A tyrosine on one of the target's helices offers a binder both an aromatic ring to lean on and a hydroxyl for hydrogen bonding. It belongs to a rhodanese domain-containing protein from Gammaproteobacteria, approached here by a 72-residue helical minibinder.

Target: MKWISCVAGVVFTLSSCLASAEEAPTKINGVVTINSSQAKRLYDIGALFVDVRPYKQWQYGHVQGSHNLDLRSGFRQLLTPGVLSKEIPIVIYGNSTYHMRGAIGSYLAALWGYKRVFFLRDGYFSWLARDFPVTLKSDQPKEARVSQTSK

Starting binder: EERISEEEEEERRREFFLNPEDYEKLKELMRELRRLFKKFVNTKDPKAALIFFDRALQILEEIDKIEEEIEE

The two are predicted to dock like this:
Amino acid sequence: MKWISCVAGVVFTLSSCLASAEEAPTKINGVVTINSSQAKRLYDIGALFVDVRPYKQWQYGHVQGSHNLDLRSGFRQLLTPGVLSKEIPIVIYGNSTYHMRGAIGSYLAALWGYKRVFFLRDGYFSWLARDFPVTLKSDQPKEARVSQTSK
Amino acid sequence: EERISEEEEEERRREFFLNPEDYEKLKELMRELRRLFKKFVNTKDPKAALIFFDRALQILEEIDKIEEEIEE
């Protein structure tokens, strides 16, 4: 009875180790790592979304209502005393699981004393792929009017 | 009428237009950033975290320069 189940477990363990090497960590001290479905639930109750990508990427397309705090520039504003309550829920995101900006920002926010930091690990690309609310530079009604170049 | 196939082609064109030197440099920088973060992800020392952050910002600046060339 016991000898039937020994073989299957070994192969799975090896594959799991290799798959995680290129991706952002899932466990960051003081941070709750979430996927885009969980992020959508937080979105629906009004959580603050912070996009840590460069401004040009945020302009091109972002989570609707998100605030752009580029990790290289505006993100340091979270250190300013009194800028935000440390108790508010903050969802921090970058582009994808392969980009470190979201993980780094989440780590720093937690270290800086924010109590409810959520890391959207799958990033903007997952949010967009699920057809969740976004603002796109190119999806303006002006695009339909610009096509009026038909003279 | 520009749809998913146009966006897919644009994404592939961006990757394709990155010359081999810039592509290899981008991969190296992303790997370096990941390695750096792994060293510091467990630290709670504010001084060490600021040193990490300053170094990470330098790496991110170089990554952004390469990525901006593709987007422009």
């Amino acid at each position: 009875m016991k000898w039937i189940s020994c073989v299957a477990g070994v192969v799975f363990t090896l594959s799991s180790c290799l798959a995680s090497a290129e991706e952002a960590p899932t466990k960051i001290n003081g941070v709750v790592t979430i996927n885009s479905s969980q992020a959508k639930r937080l979105y629906d109750i009004g959580a603050l979304f912070v996009d840590v990508r460069p401004y040009k990427q945020w302009q091109y397309g972002h989570v609707q209502g998100s605030h752009n705090l580029d990790l290289r520039s505006g993100f340091r504003q979270l250190l300013t005393p009194g800028v935000l309550s440390k108790e508010i829920p903050i969802v921090i995101y970058g582009n994808s699981t392969y980009h470190m900006r979201g993980a780094i920002g989440s780590y720093l926010a937690a270290l800086w004393g924010y109590k409810r930091v959520f890391f959207l690990r799958d990033g903007y690309f997952s949010w967009l792929a699920r057809d969740f609310p976004v603002t796109l530079k190119s999806d303006q009604p002006k695009e339909a009017r610009v096509s009026q170049t038909s003279k | 009428e520009e749809r998913i196939s146009e966006e897919e082609e644009e994404e592939r064109r961006r990757e394709f237009f990155l010359n081999p030197e810039d592509y290899e440099k981008l991969k190296e920088l992303m790997r370096e950033l990941r390695r750096l973060f792994k060293k510091f992800v467990n630290t709670k020392d504010p001084k060490a975290a600021l040193i990490f952050f300053d170094r990470a910002l330098q790496i991110l600046e170089e990554i952004d320069k390469i990525e901006e060339e593709i987007e422009e």

Every structure and effect described comes from structure prediction, and no binding was measured.

That tyrosine, the target's Tyr107, lies beside Ile104 and Leu108, with Arg72 and Arg101 nearby. The binder's second and third helices cover this site. Each trial edits the binder and is compared with the baseline, the best design so far.

Problem: What does p.Arg12Phe/p.Phe53Tyr do?

Solution: The predicted effect is neutral. In the third helix, Tyr53 keeps phenylalanine's contacts with target Leu71, Leu108 and Trp112, reaches Arg76 and hydrogen-bonds to the Leu71 backbone. Phe12, in the first helix, only grazes the target, and the binder shifts. Neither edit is kept.

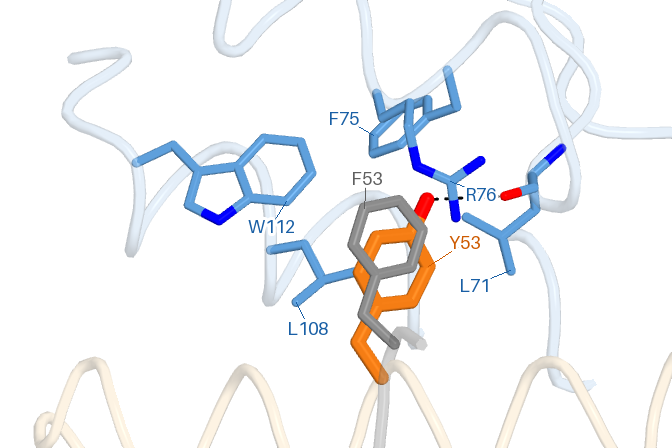
Close-up of p.Phe53Tyr near target Leu71, Leu108 and Trp112, with the old side chain gray, the new one orange and target residues blue. In every panel, a dashed line is a polar contact in that particular model; a bond that most other predictions lack is treated as absent in the text.

Problem: How does p.Phe52Asp/p.Leu60Phe fare?

Solution: It is computed to be strongly unfavorable, with no reliable binding arrangement. Baseline Phe52 rests against target Ile104 and Tyr107, and Leu60 against Leu71, Arg72 and Arg101. A charge on a hydrophobic surface could be responsible, as could crowding by the larger ring.

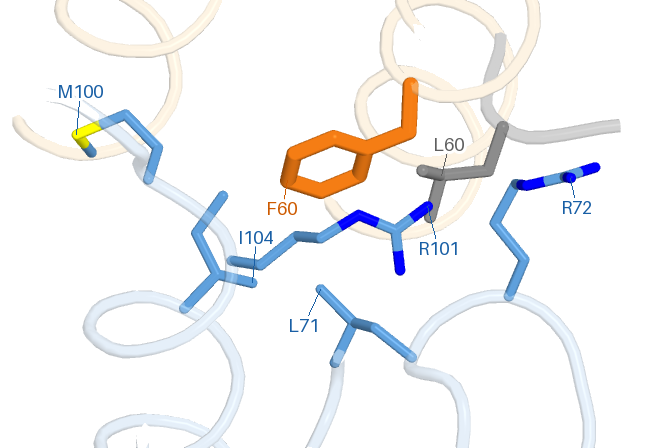
Position 60 in p.Leu60Phe, with target Leu71, Arg72 and Arg101.

Problem: What follows from p.Phe40Met/p.Lys44Val, around the loop after the second helix?

Solution: The pair is predicted to impair binding. Met40 keeps its backbone hydrogen bond to target Tyr107 and adds contact with Tyr107 and Leu108, while Val44 loses lysine's faint contacts. The binder moves, however, and its Thr43 loses a backbone hydrogen bond to Tyr107, which may outweigh the gain.

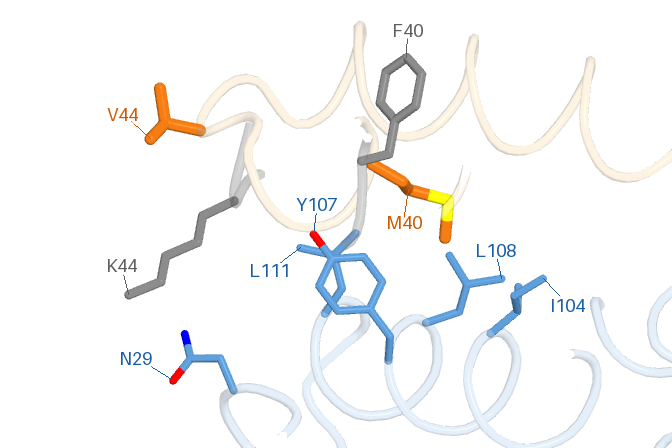
The edits p.Phe40Met/p.Lys44Val beside target Asn29, Tyr107, Leu108 and Leu111.

Problem: What about p.Lys44Tyr/p.Phe52Leu?

Solution: The predicted effect is strongly negative. Neither new side chain holds a steady target contact, and binder Phe53 leaves target Trp112. Leucine is hydrophobic but apparently lacks the ring's reach toward target Ile104 and Tyr107.

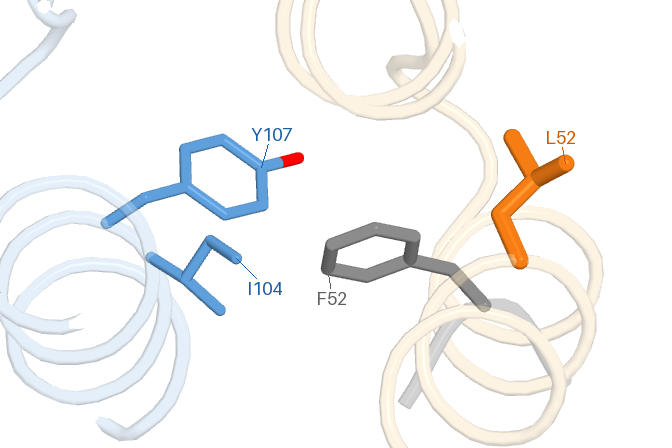
The edit p.Phe52Leu with target Ile104 and Tyr107.

Problem: Where does p.Phe52Met/p.Asp64Asn lead?

Solution: It is predicted to impair binding severely, and the binder cannot be placed reliably. Besides removing the ring at 52, it neutralizes Asp64, which forms salt bridges with target Arg72 and Arg101. Either loss could explain the result.

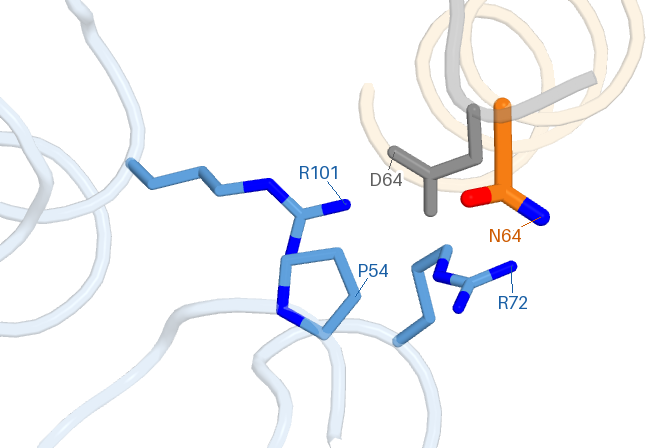
The edit p.Asp64Asn with target Pro54, Arg72 and Arg101.

Problem: How does the third helix respond to p.Phe53Gly/p.Glu61Leu?

Solution: The result is computed to be very unfavorable, without a trustworthy complex. Glycine removes the ring that meets target Leu71, Leu108 and Trp112, and tends to destabilize helices. Leu61 replaces a residue touching target Arg72, and its share is unknown.

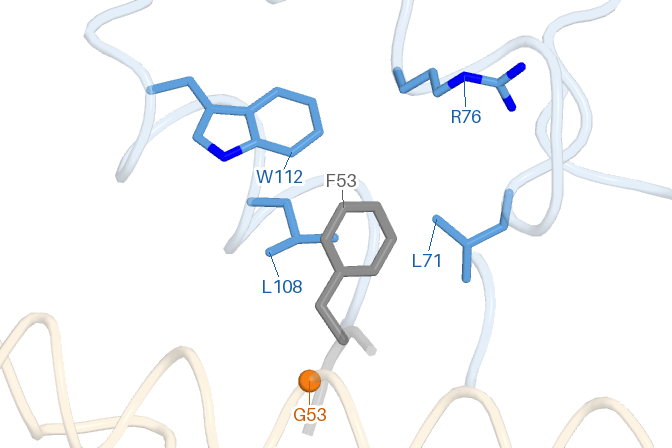
The edit p.Phe53Gly among target Leu71, Arg76, Leu108 and Trp112.

Problem: And p.Lys38Arg/p.Phe53Ser?

Solution: The predicted effect is again strongly negative, and no dependable placement emerges. Binder Lys38 only brushes target Ala21, and arginine preserves its charge. The likelier cause is small, polar Ser53, which cannot fill the ring's hydrophobic space.

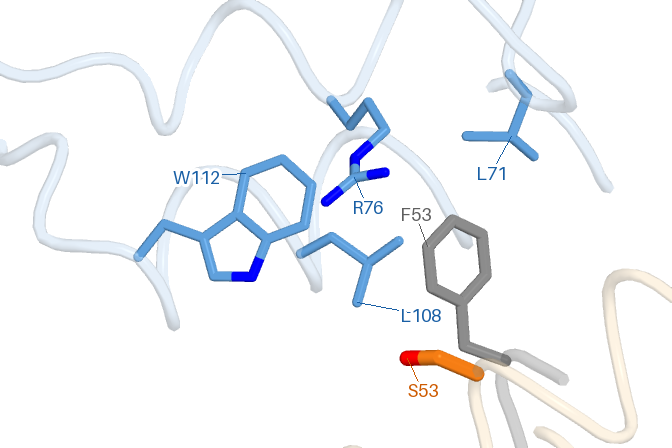
The edit p.Phe53Ser among target Leu71, Arg76, Leu108 and Trp112.

Problem: What comes of p.Phe40Ile/p.Val41Met?

Solution: These edits are computed to be highly unfavorable. Ile40 retains the backbone bond to target Tyr107 and touches its side chain, while Met41 trades target Ile28 for Pro25 and Tyr107. As the binder repositions, its Thr43 and Phe52 both lose Tyr107, so the new contacts seem to displace more useful ones.

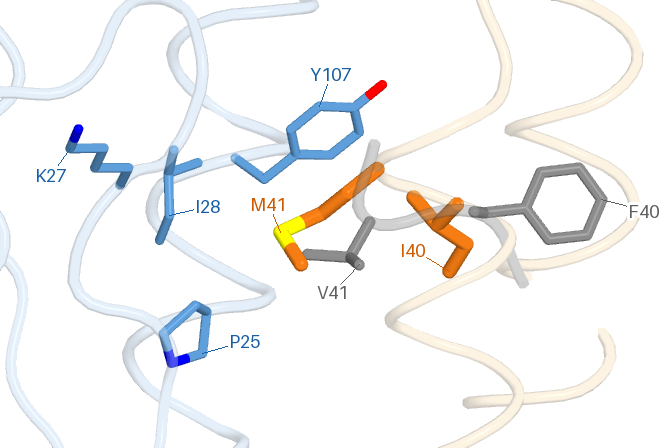
The edits p.Phe40Ile/p.Val41Met near target Pro25, Ile28 and Tyr107.

Problem: What happens with p.Leu57Thr/p.Glu61Lys, in the third helix?

Solution: The pair is predicted to improve binding and becomes the baseline. Both positions touch target Arg72 before and after, so the contacts do not explain the gain. Simple charge matching would even argue against lysine beside arginine, and neither edit can be credited alone.

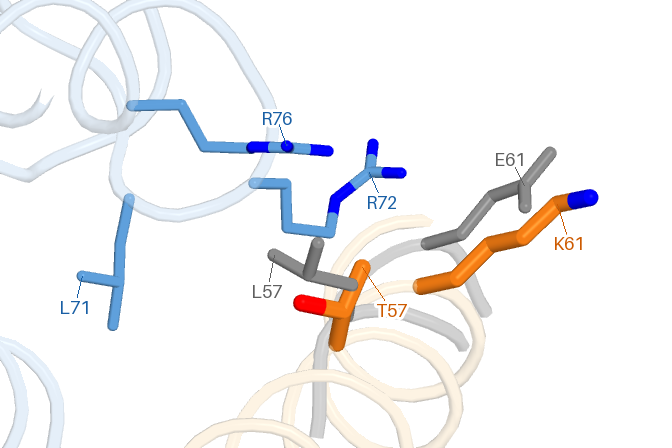
The edits p.Leu57Thr/p.Glu61Lys beside target Leu71, Arg72 and Arg76.

Problem: How does p.Val41Met/p.Phe53Ile compare with this baseline?

Solution: Its predicted effect is negative. Met41 keeps target Ile28 and adds Pro25 as the binder shifts. Baseline Phe53 spans target Leu71, Arg76, Leu108 and Trp112, but Ile53 reaches only Leu108, suggesting that a branched chain cannot substitute for the flat ring.

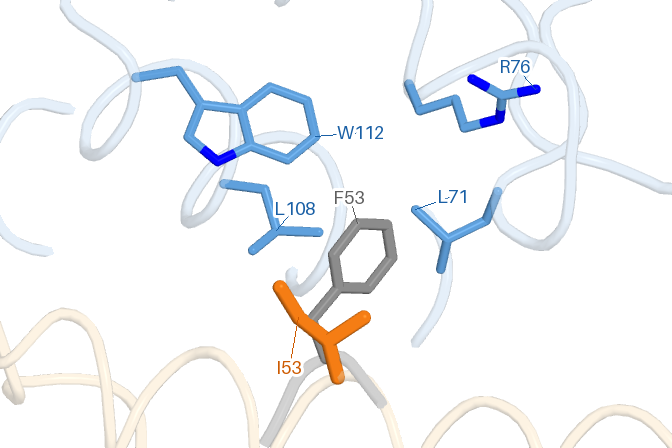
The edit p.Phe53Ile with target Leu71, Arg76, Leu108 and Trp112.

Problem: What does p.Phe52Val/p.Thr57Met bring?

Solution: It is computed to be unfavorable. Met57 still touches target Arg72, but Val52, probably too short, loses Ile104 and Tyr107. The binder settles differently, and its Phe40 and Thr43 lose their backbone bonds to Tyr107.

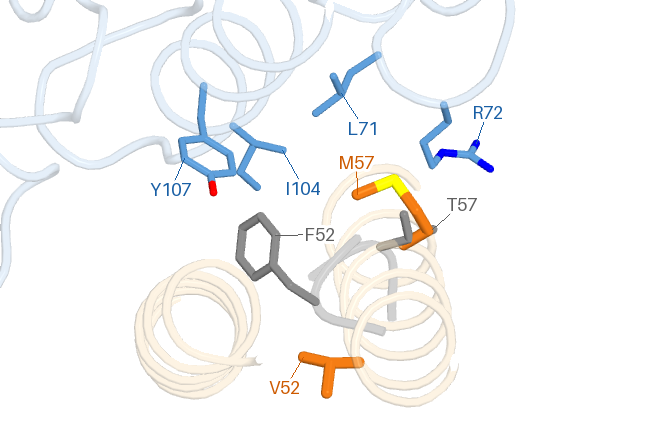
The edits p.Phe52Val/p.Thr57Met with target Leu71, Arg72, Ile104 and Tyr107.

Problem: What is the effect of p.Ala49Pro/p.Phe53Trp?

Solution: Binding is predicted to be greatly impaired. Trp53 keeps target Leu71 and Leu108 and gains Arg72, but loses Arg76 and Trp112. Pro49 gives up alanine's light contacts, the binder moves, and its Thr43 releases target Tyr107. An oversized ring or a proline-distorted helix could be the cause.

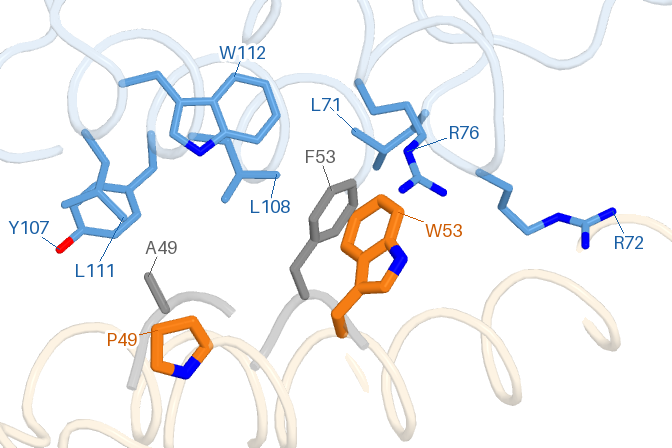
The edits p.Ala49Pro/p.Phe53Trp near target Leu71, Tyr107, Leu108 and Trp112.

Problem: How about p.Glu2Ser/p.Phe53Tyr?

Solution: The computed outcome is essentially unchanged, so the baseline stands. Position 2 has no steady target contact either way. Tyr53 preserves the ring's contacts and bonds to the target Leu71 backbone, perhaps just repaying the cost of taking its hydroxyl out of water.

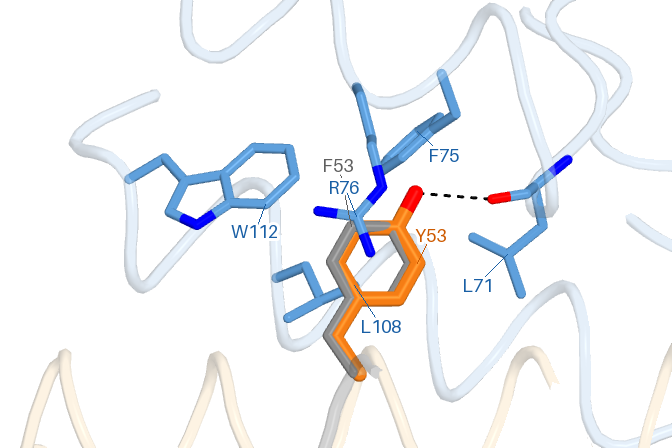
The edit p.Phe53Tyr with target Leu71, Phe75, Arg76, Leu108 and Trp112.

Problem: What results from p.Met30Glu/p.Glu71Met?

Solution: The predicted effect is positive, and both edits enter the baseline. In the second helix, Met30 only skims target Tyr98 and His99, whereas Glu30 lies against His99 and hydrogen-bonds to the Met100 backbone. At the third helix's end, Met71 turns a faint touch on target Gln57 into packing with Gln57 and Tyr60. A carboxylate suits a backbone amide and methionine suits an aromatic face, so either may contribute.

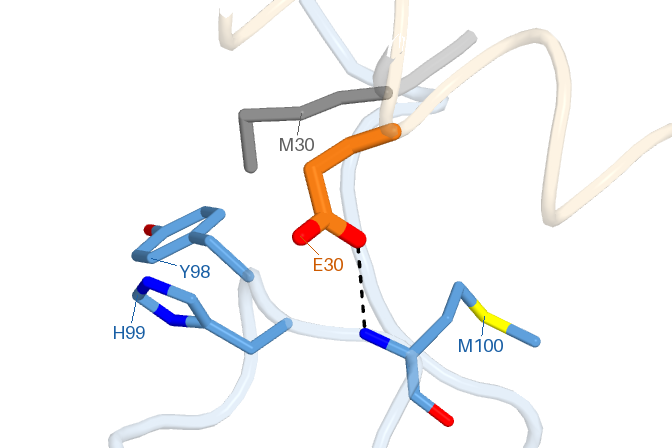
The edit p.Met30Glu beside target Tyr98, His99 and Met100.

Problem: What does p.Arg12Phe/p.Phe53Tyr do on this baseline?

Solution: It is computed to be neutral and is not kept. Phe12, like the arginine, finds no lasting target partner. Tyr53 again keeps the ring's contacts and adds its bond to target Leu71, so it appears interchangeable with phenylalanine.

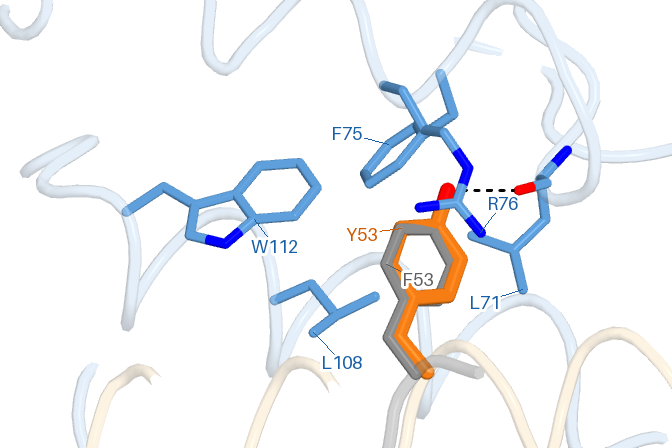
The edit p.Phe53Tyr amid target Leu71, Phe75, Arg76, Leu108 and Trp112.

Problem: What does p.Glu8Arg/p.Glu15Leu do in the first helix?

Solution: Predicted binding hardly changes, and the baseline stays. Although the binder shifts, neither position steadily touches the target before or after, which probably explains the indifference.

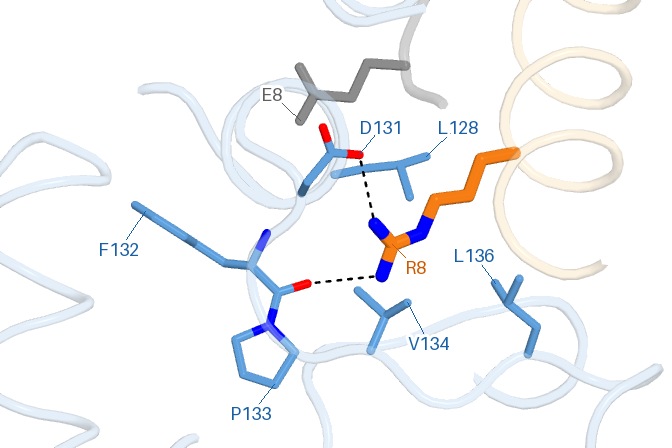
The edit p.Glu8Arg near target Leu128, Asp131 and Phe132, with the old binder overlaid on the new pose.

The best design carries p.Met30Glu/p.Leu57Thr/p.Glu61Lys/p.Glu71Met. It is computed to be far more favorable than the start, and its interface is predicted with confidence.

Final binder: EERISEEEEEERRREFFLNPEDYEKLKELERELRRLFKKFVNTKDPKAALIFFDRATQILKEIDKIEEEIME

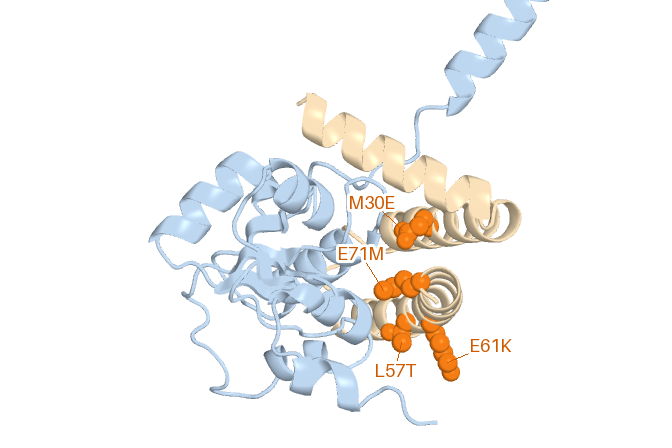
The whole final complex, with the target pale blue, the binder pale orange and side chains that differ from the start as orange spheres.

For this target, the predictions favor an aromatic core: phenylalanine at binder position 52 against target Ile104 and Tyr107, and phenylalanine or tyrosine at 53 against Leu71, Leu108 and Trp112. They also favor a loop whose backbone at 40 and 43 hydrogen-bonds to target Tyr107. Binder Leu33 and Phe37, never edited, cover target Met100 and Ile104.

Around that core, the favored design sets Leu60 and acidic Asp64 against target Arg72 and Arg101, with Thr57 and Lys61 also beside Arg72. At the edges, binder Glu30 meets the target Met100 backbone and Met71 meets target Tyr60.

The predictions argue against small, polar or aliphatic residues at 52 and 53, tryptophan at 53 together with proline at 49, and loop changes that cost Thr43 its hydrogen bond. Since all edits come in pairs, the most secure lessons are those that recur, above all keeping the rings at 52 and 53.